# Mutating a nanobody against UPF0102 protein A2365_01075

The target, UPF0102 protein A2365_01075: MDGKKKKNNKKLGKIGEEMAEDFLKKKGYDVVDRNFRTKWGEIDLVCRKKDVIIFVEVKTRIGEKFGLPEDAFNKDKMFRLRRNADAYMAFNAKQFSSYKIEGVCIVMDERELDRARRIDHYEDLN

The starting nanobody, numbered sequentially along its chain: QVQLAESGGGLVQAGGSLRLSCAASGRTDDFRFMGWFRQAPGKERDFVAGINLRLGSPYYADSVKGRFTITRDNYKNTLYLQMDSLKPEDTAVYYCKGAENVNPYDEEYVVWGQGTLVTVSS

Structure prediction before any mutation:
């Protein structure tokens, strides 16, 4: 029972990442990498817009019963995300002097799990 | 199915040069990283140089900076390593790596070549 719910959440998360990528492309982001991984964890999407690298964390939720994404980004997660971002810049983007961290929340339809009810974009995660 | 084939290894005197090639066959659409590693006898496999395929940014181990140059020919789907000012400590089997993750040390979804031996004599 727990295994089936975890498997469904994993599939839902992947669908959400695809929706987030499409959404960001329409806003002029160039999605350059996915699922960058180190010992600190994983960055869902890496984007470029002009001369800025933008790291995007994707959250996928079912229905409207959710708090703000900043409530979902606790101190430990932000620390690990910044460490991963620093590693990415060192390995892949030395010519870029700065980066941003943003979030995308995909609110999925409760009846149709491949359809988003709403997409929220948070361009200033501190 | 993706396969990587290295060539260009051999015996060279210290101070000399070699150019390694890594030809990729098959579908490489999912690759985001390609790079070179080397393994000297009795040692672990060490990173040498790599390229982020979307950003085009090369990255080098400190031990080879200024002497080695990594390049890629997207049309031929071939990765090159120009090795100049070779030293005896560069002696190793050189391996080409292709991967979906741009972290050079990530081991998920990776393809390795069979390796090509470079021997640098004093």

Every structure and binding outcome here was computed, and none was measured.

## CDR3 and its neighboring loops

The first design, N103M+E108W, scored below its parent, the starting nanobody. In CDR3, Asn103 had rested on target Phe36 and hydrogen-bonded to the backbone of target Arg37, while Glu108 formed a salt bridge with that arginine. The hydrophobic replacements probably could not sustain these polar links, though no reliable pose emerged to show it.

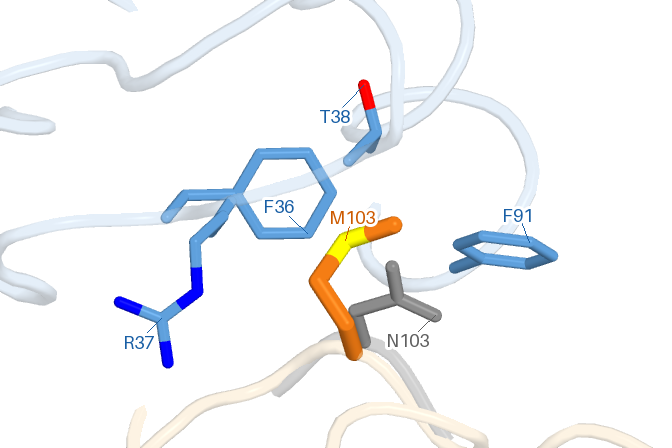
N103M overlaid on the parent's pose near target Phe36, Arg37 and Phe91, with the old side chain gray, the new one orange and target residues blue. Dashes in these pictures mark polar contacts in a single prediction; the text goes by what most predictions agree on, which may be fewer bonds.

P104L was also predicted to bind worse. The nanobody's Pro104 had lain against target Phe91, and the mutant could not be placed with confidence. Leucine is hydrophobic too, so proline's shape or its restraint on the loop may have mattered.

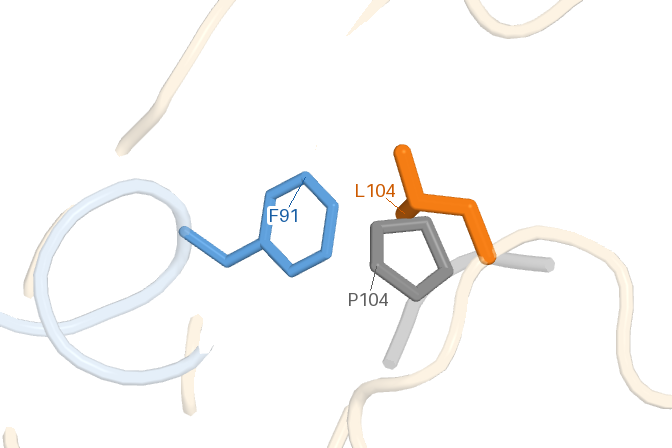
P104L overlaid on the parent's pose beside target Phe91.

R32H+L55Y brought a large predicted loss. Arg32 in CDR1 had sat near the like-charged target Arg34, and Leu55 in CDR2 had nestled among target Val32, Tyr88 and Asn92. Tyrosine may have been too bulky there, but the pose was uncertain and neither mutation was tried alone.

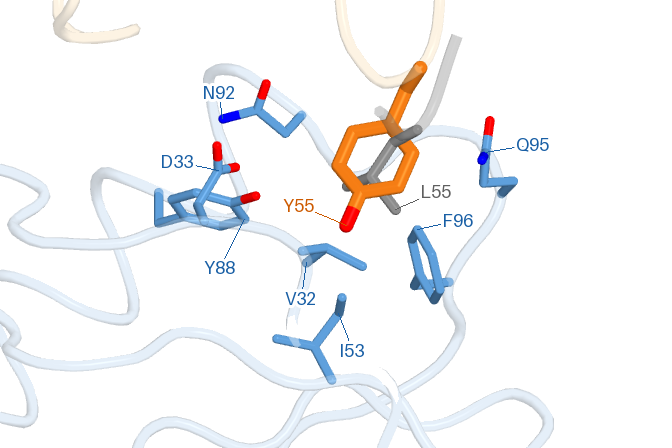
L55Y among target Val32, Ile53, Tyr88, Asn92 and Phe96.

N103D scored far below the parent. Aspartate matches asparagine in size but cannot donate a side-chain hydrogen bond. Although no dependable pose was found, this suggested that the nanobody needed a neutral amide beside target Phe36 and the Arg37 backbone.

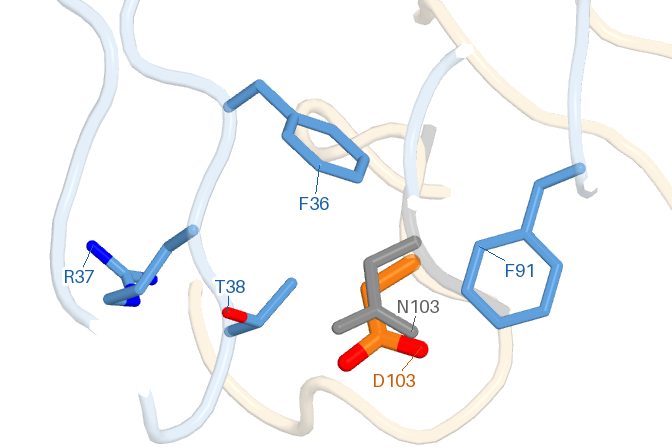
N103D overlaid on the parent's pose near target Phe36, Arg37 and Thr38.

N101D+E108F was predicted to bind much worse. The nanobody's Asn101 had touched target Phe36 and hydrogen-bonded to the backbone of target Asn35 and Arg37. The design, which had no settled pose, gave up both that amide and the charge of Glu108, and either could have been responsible.

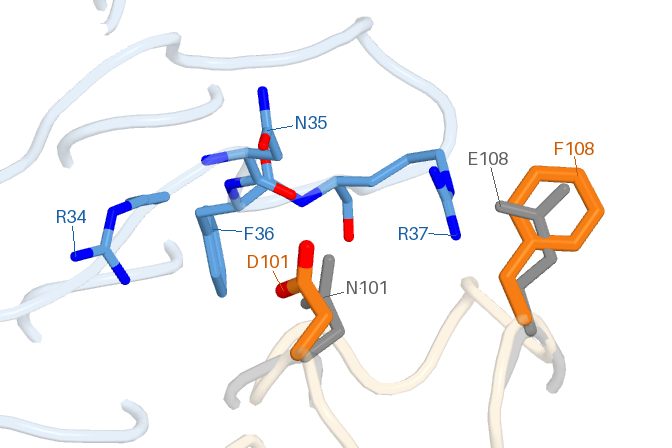
N101D+E108F overlaid on the parent's pose along target Arg34 to Arg37.

F31W+N103D gave a predicted loss, and its placement was unclear. Phe31 in CDR1 had made no consistent target contact. Tryptophan there did not make up for removing the Asn103 amide, although the drop was smaller than with N103D alone.

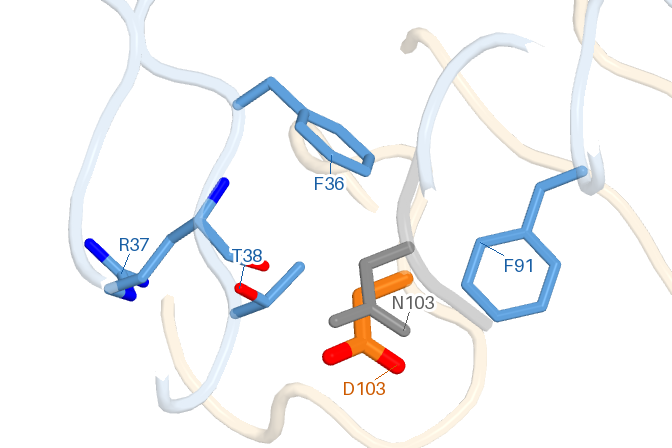
N103D from F31W+N103D, overlaid on the parent's pose by target Phe36 and Arg37.

With N101S, the predicted loss was large. Serine can form hydrogen bonds, but it may have been too short to reach the target backbone at Asn35 and Arg37 as asparagine had. The modelled complex was too uncertain to check this.

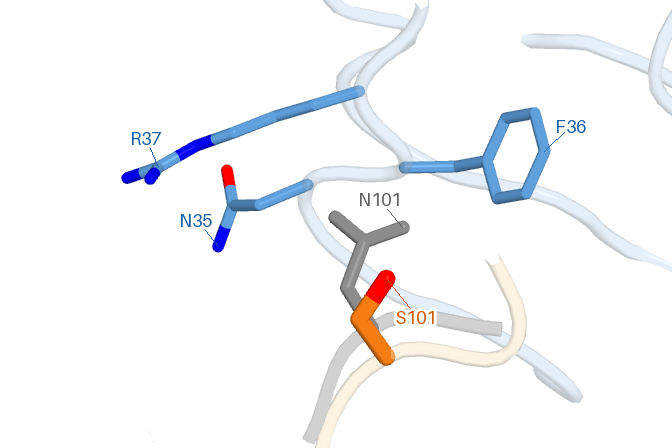
N101S beside target Asn35, Phe36 and Arg37.

R32T+V102H fell far below the parent and yielded no trustworthy pose. Val102 in CDR3 had been enclosed by target Asp33, Phe36, Tyr88 and Asn92, where a larger, polar ring probably fitted poorly. Removing the nanobody's Arg32 could also have contributed.

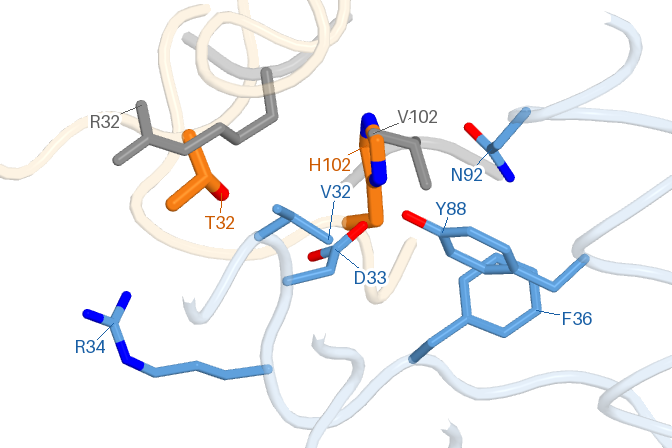
R32T+V102H with target Asp33, Arg34, Phe36, Tyr88 and Asn92.

## The margins near target Arg34 and Phe91

R32S+Y59S scored above the starting nanobody and became the parent. Ser32 avoided the like-charge pairing with target Arg34 and just grazed target Asp33. In CDR2, Tyr59 had packed against target Phe91, which Ser59 only brushed. The nanobody's Arg54 also lost its hydrogen bond to the target Val31 backbone, and Leu55 its contact with target Asn92. Reduced repulsion or extra room near Phe91 might have helped, but the thinner contacts did not explain the gain.

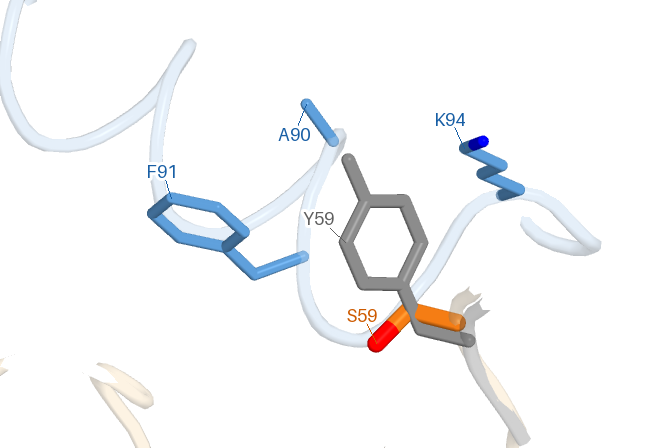
Y59S near target Ala90, Phe91 and Lys94.

S32R+Y109N produced a further predicted gain and was carried forward, so the parent now held Y59S+Y109N. The restored Arg32 again sat near target Arg34, while nanobody position 109 had no lasting target contact before or after. These contacts offered no explanation, though they cast doubt on charge relief as the cause of the previous gain.

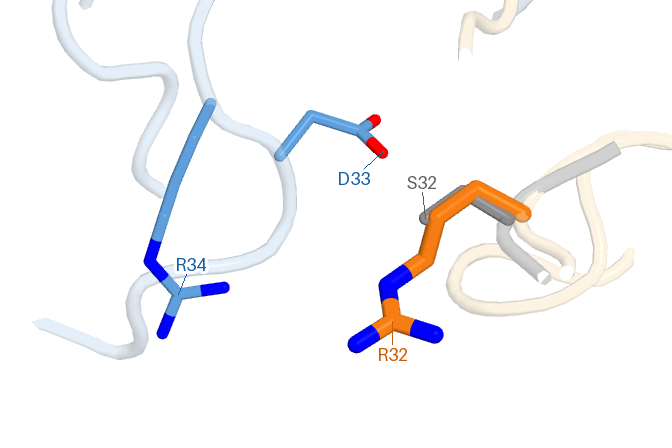
S32R beside target Asp33 and Arg34.

## The CDR2 and CDR3 contact surfaces

N103G+Y105F was predicted to bind far worse than this new parent, and no firm pose resulted. Glycine removed the Asn103 side chain from beside target Phe36 and Arg37 and may have loosened CDR3. The nanobody's Tyr105, which had leaned on target Phe91, lost its hydroxyl, and the two effects could not be separated.

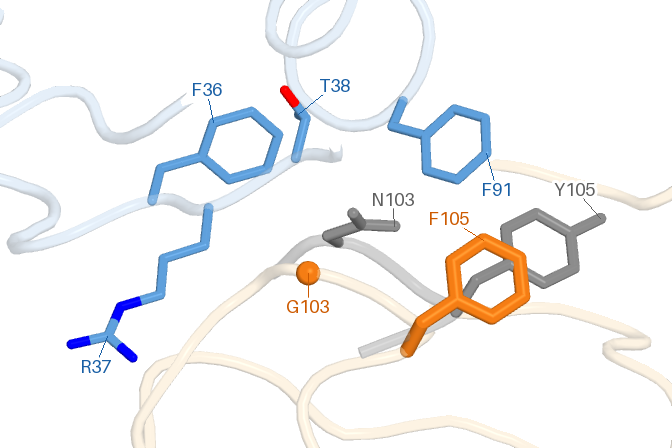
N103G+Y105F with target Phe36, Arg37 and Phe91.

R54F scored below the parent. Both the old and new CDR2 side chains packed against target Val32, so that contact did not account for the loss. Arginine's charge may have better suited nearby target Asp30, its salt-bridge partner in the starting design.

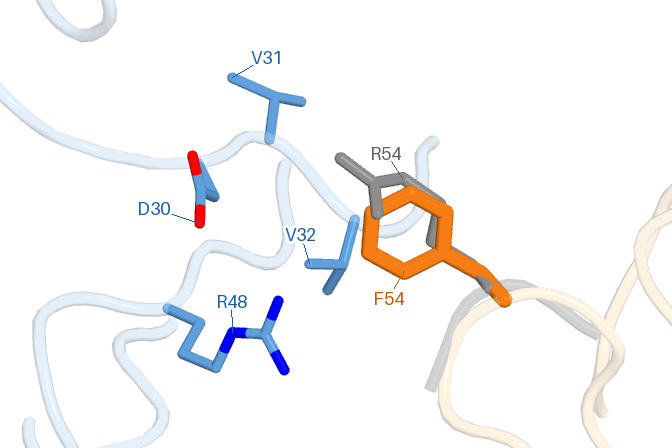
R54F near target Asp30, Val31, Val32 and Arg48.

P104I led to a large predicted loss, although isoleucine still touched target Phe91. The nanobody gained contacts from Phe47, Arg54 and Leu55 to target Phe91, Val31 and Gln95, respectively. However, CDR3 lost the packing of Asn101 against target Arg37 and of Tyr105 against target Phe91, along with Val102's backbone hydrogen bond to target Asn92. Together with P104L, this suggested that proline held the loop in shape.

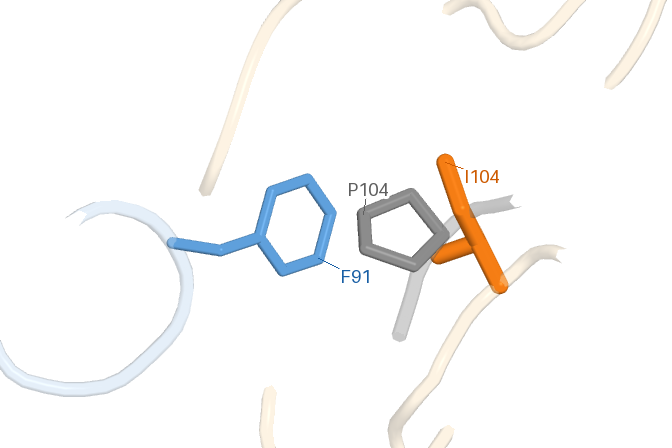
P104I against target Phe91.

F31W+N103D, repeated on the current parent, scored far below it. The nanobody's Phe31 had still lacked a stable contact, and the mutant again could not be placed reliably. Losing the Asn103 amide beside the target Arg37 backbone remained the likelier cause.

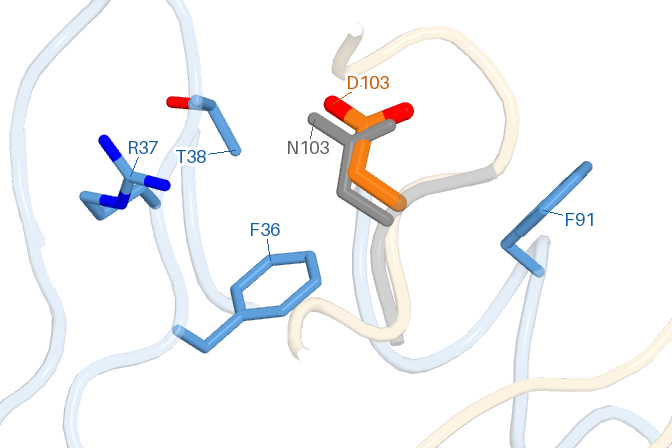
N103D with target Phe36, Arg37, Thr38 and Phe91.

For N101E+V102I, predicted binding was much worse. In the parent, Asn101 had hydrogen-bonded to the target Asn35 backbone, and Val102 had filled the space by target Phe36 and Tyr88. Glutamate lacks the amide donor and isoleucine adds bulk, but without a credible pose neither could be singled out.

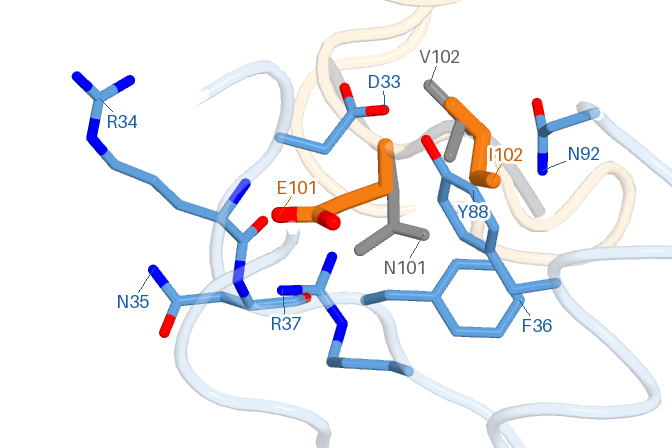
N101E+V102I overlaid on the parent's pose near target Asn35, Phe36, Arg37 and Tyr88.

S57H was predicted to bind worse. Ser57 in CDR2 had hydrogen-bonded to the backbone of target Asn92. Histidine instead bonded to and packed against target Gln95, while the nanobody's Arg54 lost its packing with target Val32. The small hydroxyl's backbone bond was apparently worth more than the new contacts.

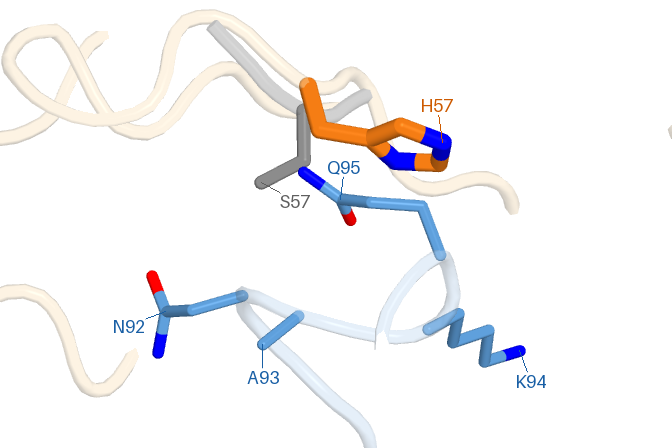
S57H beside target Asn92 to Gln95.

V102A gave a predicted gain and was kept. Alanine retained the contact with target Phe36 and the backbone hydrogen bond to target Asn92, but gave up valine's packing against target Asp33, Tyr88 and Asn92. The nanobody's Arg32 now packed against Asp33 and formed a salt bridge with it, and Arg54 regained its bond to the target Val31 backbone. The smaller side chain may have let neighboring loops settle closer, consistent with the losses in designs carrying histidine or isoleucine here.

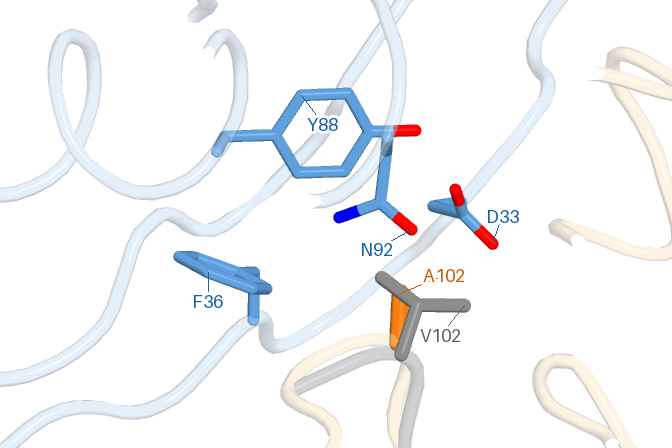
V102A among target Asp33, Phe36, Tyr88 and Asn92.

## The whole interface

The best design, Y59S+V102A+Y109N, scored far above the starting nanobody, and its interface was predicted with moderate confidence.

Its sequence: QVQLAESGGGLVQAGGSLRLSCAASGRTDDFRFMGWFRQAPGKERDFVAGINLRLGSPSYADSVKGRFTITRDNYKNTLYLQMDSLKPEDTAVYYCKGAENANPYDEENVVWGQGTLVTVSS

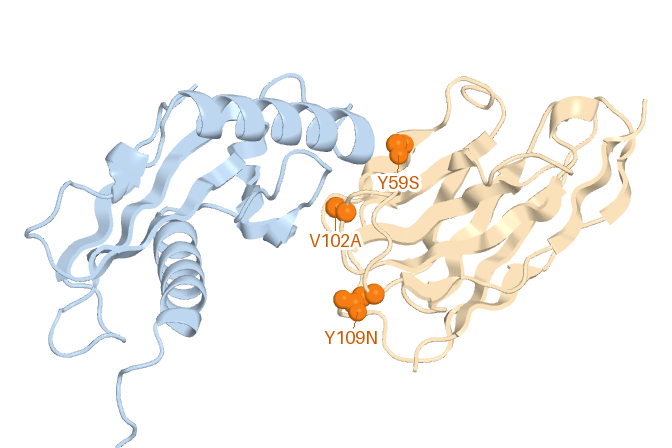
The final complex, with the target pale blue, the nanobody pale orange and the side chains of Y59S+V102A+Y109N as orange spheres.

Against this target, the predictions favored a CDR3 with asparagines at 101 and 103 to bond to the target backbone, a small alanine between them against target Phe36, and proline at 104 against target Phe91. The best design also kept Tyr105 on Phe91 and paired the acidic Asp106 and Glu108 with target Arg37, though none of these three was tested alone.

In the other loops, the favored design placed Arg32 and Arg54 opposite target Asp33 and Asp30, Leu55 in the hydrophobic patch around target Val32 and Tyr88, and a small Ser57 at the target Asn92 backbone. Ser59 and Asn109 accompanied gains, but their own contributions remained unknown. The predictions argued against designs with added bulk at nanobody positions 55, 57 or 102, an aromatic ring at 54, or replacements for Asn101, Asn103 or Pro104, even ones of similar size.